The starting design is a 72-residue helical minibinder set against a plant O-methyltransferase dimerisation domain-containing protein from Acacia crassicarpa.

Target sequence: MQKNHEYDVSLHALLLAAAQPYPAILNAAIELNLFKIIGEGSPKGMSPSEIASKLPNPHDSTARRLDRLLFLLASHSVLTCSSSNKVDGDGRTERLYALSPAGKYMFPNEVGASYASISTLYNHPAYMKALGNIKQVILDEEEDLFKKVHGMSIFEYMKRDPTL

Starting design: MTVEEAKEALRDVIMNGSKEKGKALLQDILDGKIDLDAEEVKKDPILRVINLLMVDVEFVIDKKELEEVLNQ

Folding the sequences together gives this model.
Amino acid sequence: MQKNHEYDVSLHALLLAAAQPYPAILNAAIELNLFKIIGEGSPKGMSPSEIASKLPNPHDSTARRLDRLLFLLASHSVLTCSSSNKVDGDGRTERLYALSPAGKYMFPNEVGASYASISTLYNHPAYMKALGNIKQVILDEEEDLFKKVHGMSIFEYMKRDPTL
Amino acid sequence: MTVEEAKEALRDVIMNGSKEKGKALLQDILDGKIDLDAEEVKKDPILRVINLLMVDVEFVIDKKELEEVLNQ
């Protein structure tokens, strides 16, 4: 049996380099309130079509796009994924999504706590712009990324921009 | 193509630079012909890459432009 060590190392490097979709997809689900919608649904799970019906102004592709997004989240254990008895319009078995234990942290609990605000911070345009300049902070003598990019500390920025 | 064929196609792209296998894989992703299982994706790094390609095709890449590139 041949070991594929170089192949495994290459895949590890590739997954590290291509990791940006994970936090972006999670944040989109949080912004669409999908974890709450799913958590209030049937214990057996909700289909993408059922979830789409809970969103404002769904279009012909909404369920299909939701299925792609939800599948990635299930592949990272923030949702569970099972098969329904129904087939969709393409003849495939319809997927059902339910909350995992981790998914319960993605919308407010009984005392109003969740990880939604952390996701908002890390996906905020101001934060992402600062992170885009790590090379320059290493090469230049700057105090911190946020001051270099925005001319003020993150704490000053937060006072001026309530969307954080 | 089957999930195992998709894994072999991506392996060929990574290890050998196969443009033919890469185009075939992307075409089947575009056409929705590859049905992944979420528990298997958790366990298998190559399926994680295929899943990310599906995300790119769904959200980032213009499907009409991709189709034109794949048919050249």

All structures and binding changes here are computed predictions, not experimental observations.

The binder's fourth helix supplies much of the interface, laying Val49, Leu52 and Phe59 against a hydrophobic target surface that includes Leu14, Leu15, Tyr22 and Ile25. On that helix, Glu58 pairs with the target's Arg64 and Arg65. The third helix and the loop before it cover target Phe71, while the first helix rests on target Tyr7. Each candidate is made from, and compared with, the incumbent, the best design so far.

Q: Arg11, in the binder's first helix, hydrogen-bonds to target Asn4 and leans on Tyr7. How would R11K change engagement with the target?

A: Predicted engagement is about the same, so the incumbent stays. Lysine keeps the charge and the Tyr7 contact but loses the hydrogen bond, which appears dispensable. Binder Met15 also picks up target Lys3.

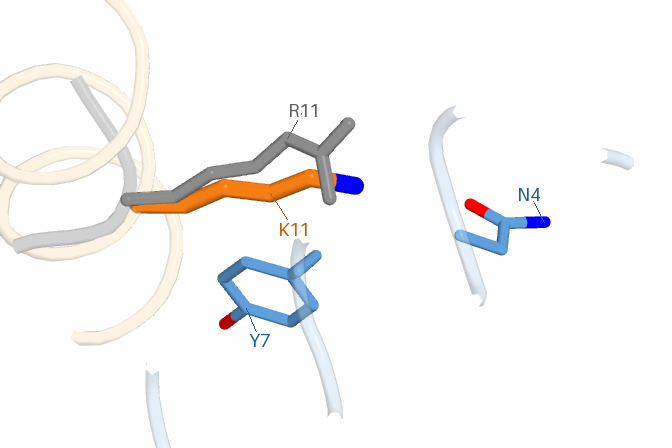
R11K beside target Asn4 and Tyr7, with the old side chain gray, the new one orange and target residues blue. Each close-up shows one of several predicted models, with close polar atoms joined by dashes; a bond that most other predictions lack is treated as absent in the text.

Q: In the fourth helix, Asn51 touches target Phe71 and hydrogen-bonds to Ser75, while Glu58 forms salt bridges with target Arg64 and Arg65. Would N51R/E58I be worth keeping?

A: No, predicted binding declines. The candidate cannot be placed reliably, so its contacts are unknown. Adding a positive charge and removing a negative one near several arginines is a plausible cause.

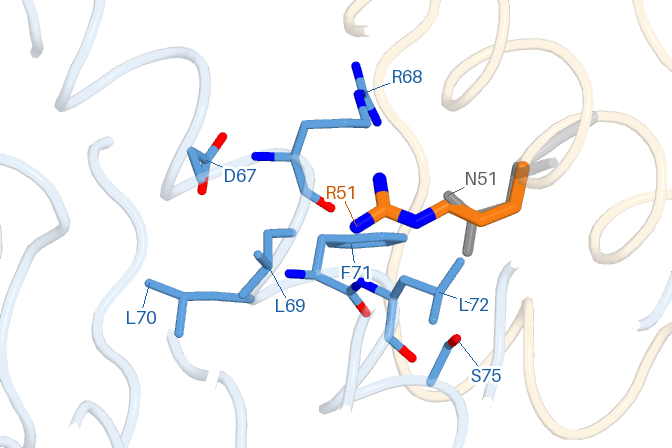
N51R laid onto the earlier design's pose, near target Arg68, Phe71, Leu72 and Ser75.

Q: The binder's loop residue Gly32 has a backbone hydrogen bond with target Arg92. Does G32D send binding up, down or leave it flat?

A: Flat, by prediction, and glycine stays. Aspartate keeps that bond and adds salt bridges to target Arg68 and Arg92, while binder Val55 loses touch with Arg68. The new pairs may only just repay the cost of displacing water.

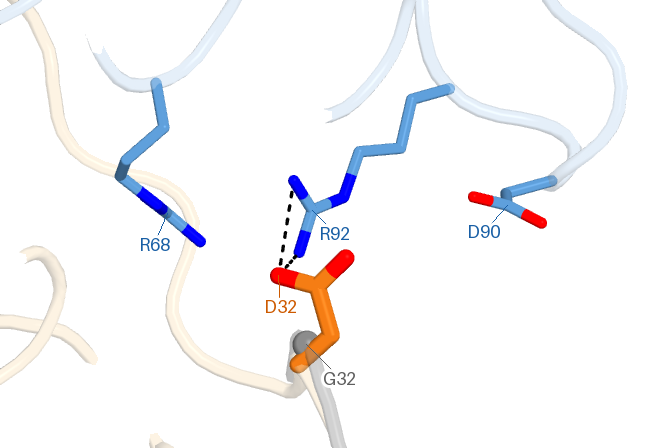
G32D with target Arg68, Asp90 and Arg92.

Q: Binder Glu58 pairs with target Arg64 and Arg65, and Lys63, in the binder's fifth helix, sits near the like-charged Arg64. Is E58R/K63R likely to reinforce the interaction?

A: No, it is predicted to undermine it. No dependable arrangement emerges, but both positions are now positive, so repulsion from the target's arginines is a reasonable inference.

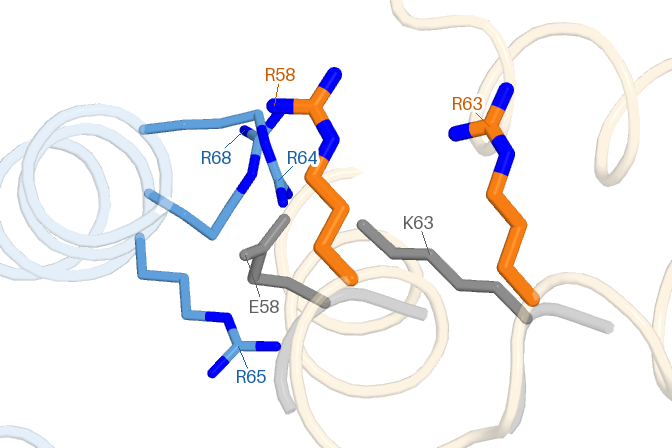
E58R/K63R laid onto the earlier design's pose, with target Arg64, Arg65 and Arg68.

Q: In the fourth helix, Ile46 touches target Tyr7, and Leu52 lies against target Pro21 and Tyr22. Does I46M/L52R hurt binding?

A: Yes, modelled binding suffers, and the binder's placement becomes uncertain. Arginine probably fits poorly in leucine's hydrophobic site, though its effect cannot be separated from methionine's.

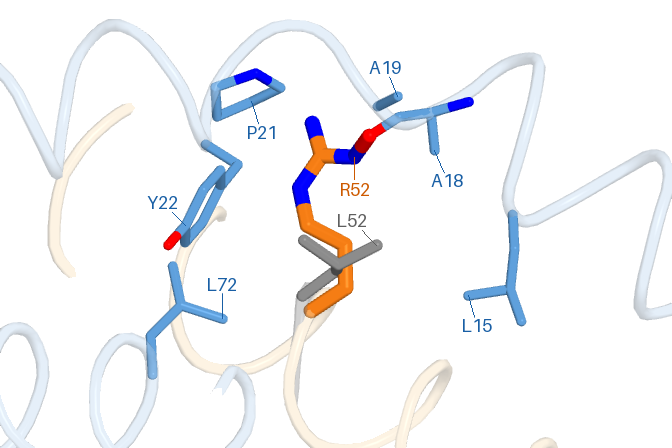
L52R among target Leu15, Ala18, Pro21 and Tyr22.

Q: Ala38, in the third helix, touches target Phe71 and Ala74. How should A38V rank against the incumbent?

A: Above it in predicted binding, making this the new incumbent. Valine keeps both contacts and reaches target Cys81. Filling this hydrophobic patch seems to outweigh two losses: binder Lys42's packing against target Ser77, and binder Asn51's hydrogen bond to target Ser75.

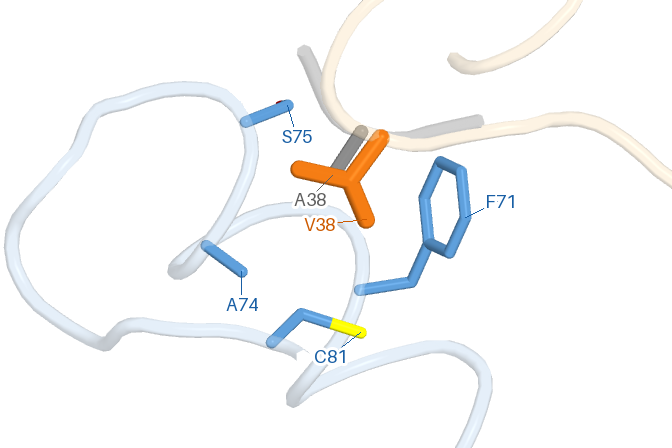
A38V with target Phe71, Ala74, Ser75 and Cys81.

Q: The binder's loop residue Lys33 grazes target Arg92, and Lys42, in its third helix, rests on target Ser75. How would K33R/K42Y change engagement?

A: It greatly weakens predicted engagement. Arg33 still only grazes Arg92, Tyr42 shifts to target His76, and binder Leu36 loses its backbone hydrogen bond with target Arg95. The bulky ring may unsettle the neighbouring loop, but neither substitution is tested alone.

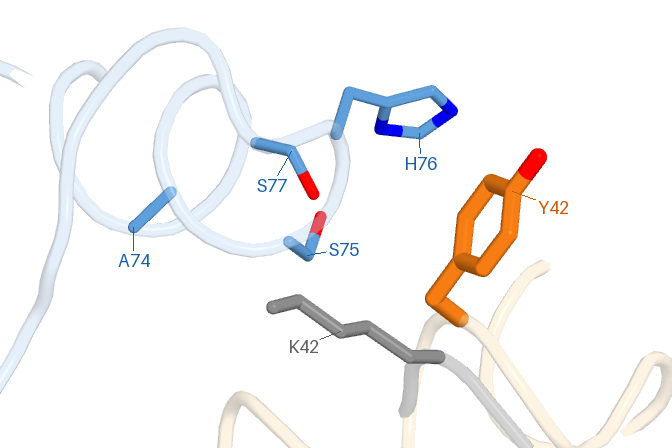
K42Y beside target Ala74, Ser75, His76 and Ser77.

Q: Binder Val38 meets target Phe71, Ala74 and Cys81, while Val55, in the fourth helix, meets target Ile25 and Arg68. Would V38I/V55T be worth adopting?

A: Not especially; computed binding hardly changes, and the incumbent stays. Ile38 adds target Ser75, Thr55 keeps Ile25 but releases Arg68, and binder Asn51 gains hydrogen bonds to target Arg68 and Ser75. Gains and losses may cancel.

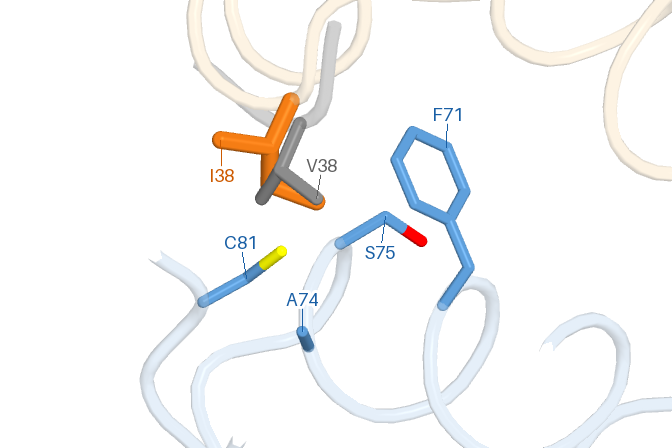
V38I with target Phe71, Ala74, Ser75 and Cys81.

Q: The binder's loop residue Leu36 touches target Phe71 and has a backbone hydrogen bond with Arg95, while binder Lys42 touches target Ser75. Up, down or flat for L36Y/K42Y?

A: Predicted binding goes far down, with no trustworthy placement. Two added rings may crowd the area around Phe71. Both candidates carrying K42Y have fared badly, which casts suspicion on it without isolating it.

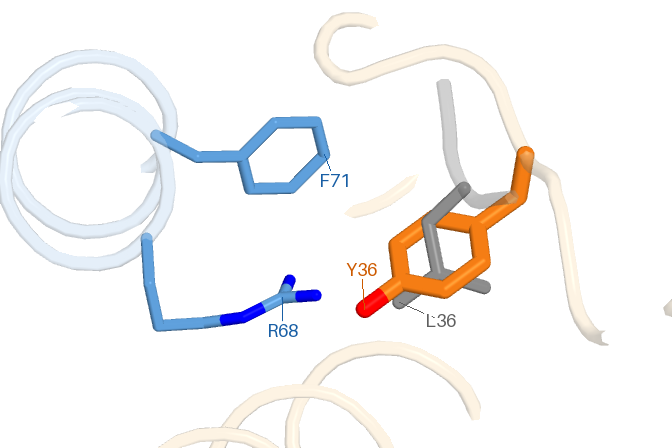
L36Y laid onto the earlier design's pose, near target Arg68 and Phe71.

Q: Binder Arg11 still contacts target Asn4 and Tyr7. With Val38 in place, is R11K likely to reinforce the interaction?

A: No, the modelled interaction is about as strong as before, and arginine stays. Lysine again keeps Tyr7 and gives up Asn4, suggesting that this hydrogen bond contributes little.

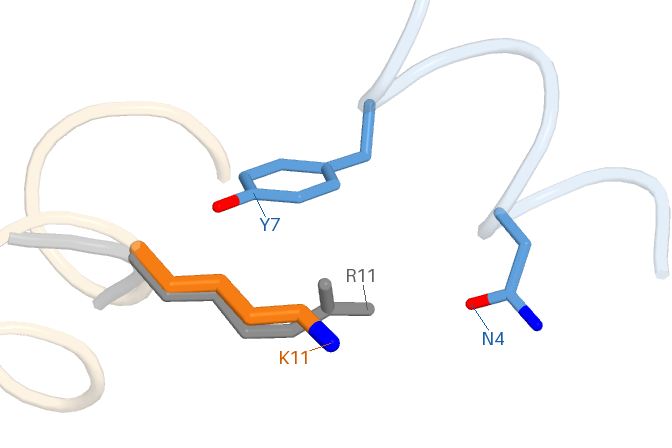
R11K with target Asn4 and Tyr7.

Q: Binder Arg11 meets target Asn4 and Tyr7, and binder Val38 nestles against target Phe71, Ala74 and Cys81. Does R11L/V38W hurt binding?

A: Yes, predicted binding suffers badly, and the complex is too uncertain to read. Tryptophan may overfill a site that accepts alanine, valine and isoleucine, although losing the long, charged side chain at position 11 could also matter.

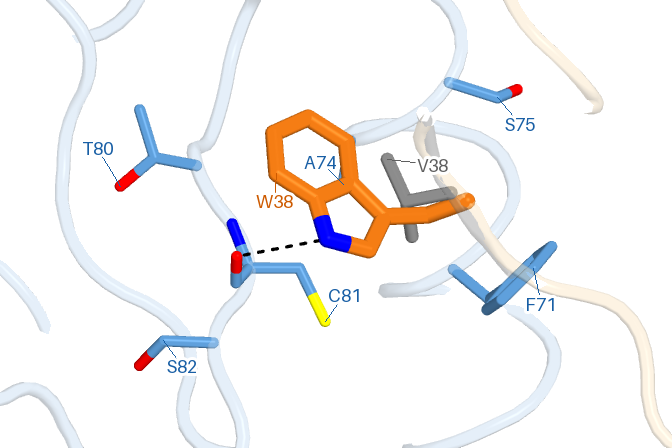
V38W among target Phe71, Ala74, Ser75 and Cys81.

Q: The binder's loop residue Asp35 touches target Arg92 and forms a salt bridge with Arg95, while binder Glu58 pairs with target Arg64 and Arg65. Where should D35N/E58R rank?

A: Below the incumbent in predicted binding. Asn35 merely brushes Arg92, and Arg58 lies on target Arg68 with its charge close to Arg64. The lost salt bridges probably outweigh the compensations: binder Asn51 bonds to target Arg68 and Ser75, binder Val55 reaches target Leu72, and binder Lys63 no longer crowds Arg64.

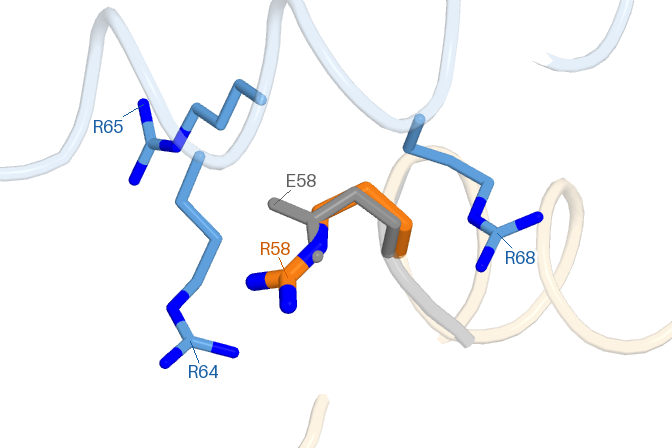
E58R with target Arg64, Arg65 and Arg68.

Q: Binder Lys42 lies against target Ser75. How would K42A change engagement?

A: Expected engagement is essentially unchanged, so lysine stays. Alanine still touches Ser75, as binder Val38 now does too. Position 42 apparently needs neither length nor charge.

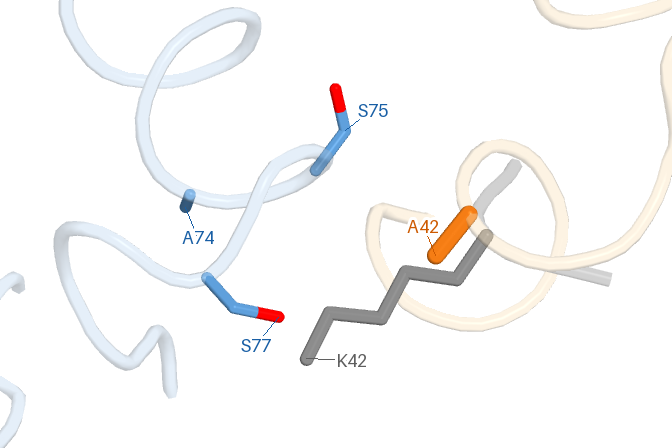
K42A beside target Ala74, Ser75 and Ser77.

Q: Binder Ile46 rests on target Tyr7, and binder Val55 on target Ile25 and Arg68. Would I46S/V55T be worth keeping?

A: Yes, predicted binding improves greatly, and this becomes the incumbent. Ser46 only skims target Tyr7 and Leu11, Thr55 keeps Ile25 but leaves Arg68, and binder Asn51 hydrogen-bonds to target Arg68 and Ser75. Those bonds may help, yet they also appeared with V38I/V55T, which brought no gain. The contacts do not explain the size of the improvement, and the credit belongs to the pair.

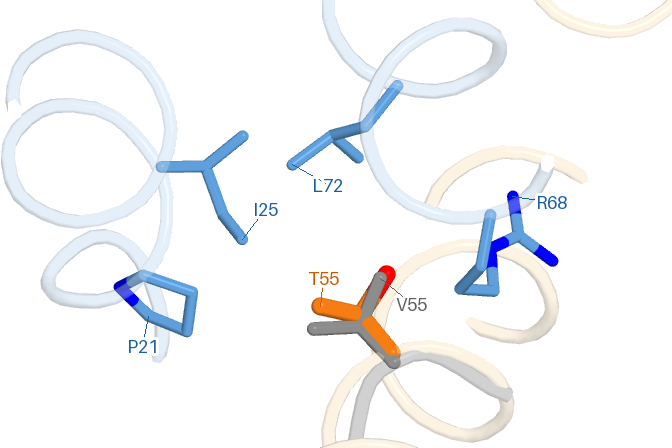
V55T with target Pro21, Ile25, Arg68 and Leu72.

Q: The binder's loop residue Asp37 brushes target Phe71, while Phe59, in the fourth helix, sits against target Ile25, Arg65, Arg68 and Leu69. Up, down or flat for D37W/F59Q?

A: Sharply down in the prediction. Trp37 makes only glancing contact with target Phe71 and Ser83, and Gln59 trades the ring's packing for a hydrogen bond to the Arg65 backbone. Binder Leu52 also loses target Ala18. New contacts from binder Lys42, Thr55 and Glu58, to target Ser77, Arg68 and Arg64 respectively, seem unable to replace the lost hydrophobic packing.

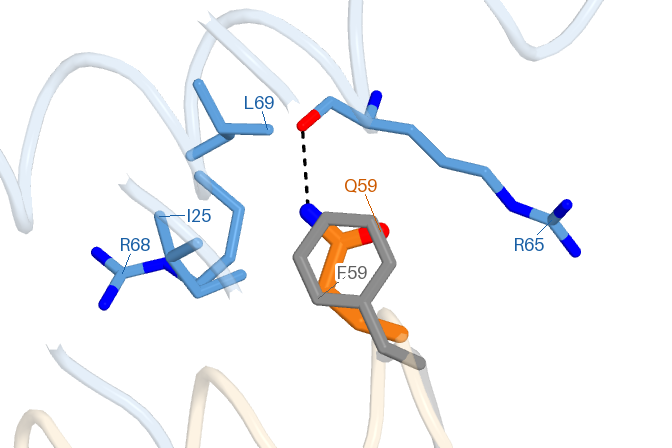
F59Q with target Ile25, Arg65, Arg68 and Leu69.

Q: Binder Glu58 forms salt bridges with target Arg64 and Arg65 and lies along Arg68. Is E58G likely to reinforce the interaction?

A: No, it is predicted to undermine it severely. Glycine holds no lasting contact with the target. This lone substitution points to the value of the acidic side chain, though glycine may also loosen the helix.

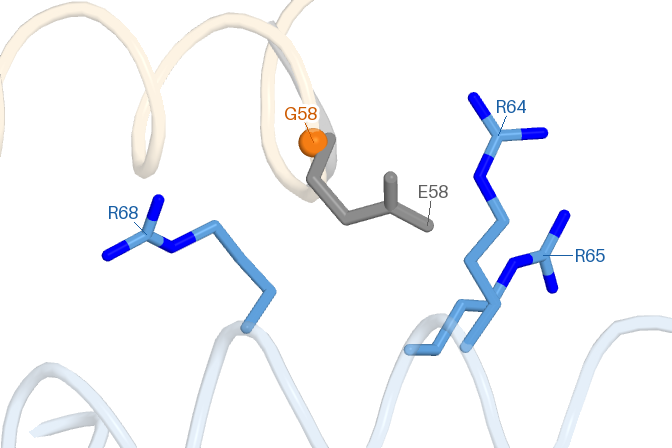
E58G beside target Arg64, Arg65 and Arg68.

Q: Binder Phe59 fits among target Ile25, Arg65, Arg68 and Leu69. Does F59K hurt binding?

A: Yes, computed binding suffers greatly, and no reliable bound structure results. Lysine probably fails twice over, removing a broad hydrophobic ring and bringing positive charge next to arginines.

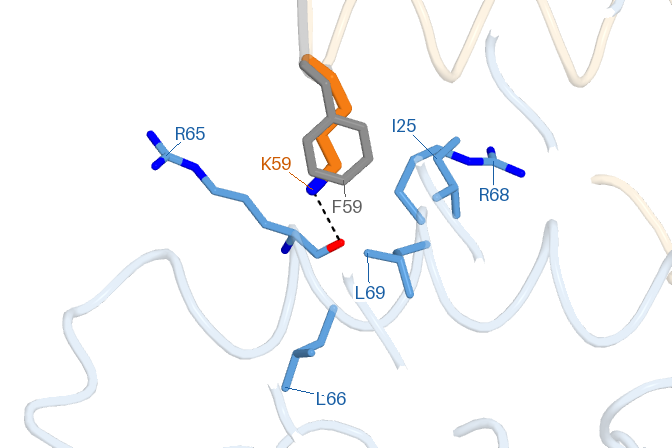
F59K among target Ile25, Arg65, Arg68 and Leu69.

The best design overall carries A38V/I46S/V55T. It is predicted to bind far better than the starting design, and its interface is modelled with confidence.

Final design: MTVEEAKEALRDVIMNGSKEKGKALLQDILDGKIDLDVEEVKKDPSLRVINLLMTDVEFVIDKKELEEVLNQ

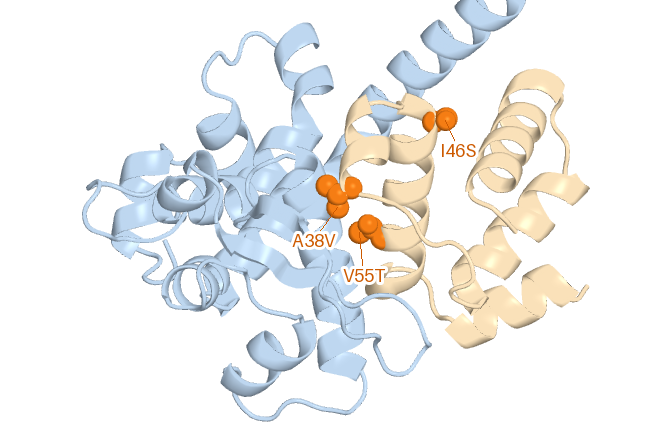
The whole final complex, with the target pale blue, the binder pale orange and side chains that differ from the start as orange spheres.

Against this target, the predictions most clearly favor an acid and a hydrophobic ring side by side on the binder's fourth helix: Glu58 facing target Arg64 and Arg65, and Phe59 against target Ile25 and Leu69. Less directly, they support hydrophobic Leu52 against target Ala18, Pro21 and Tyr22, polar Asn51 between target Arg68 and Ser75, and acidic Asp35 beside target Arg92 and Arg95. They also favor a modest branched side chain at binder position 38, reaching target Phe71 and Cys81, and the small polar pair Ser46 and Thr55 taken together.

The binder tolerates lysine at 11, aspartate at 32 and alanine at 42 without predicted gain. The predictions argue against removing the acid at 58 or the ring at 59. On the evidence of paired substitutions, they also disfavor arginine at 51, 52 or 58, and bulky aromatics at 36, 38 or 42.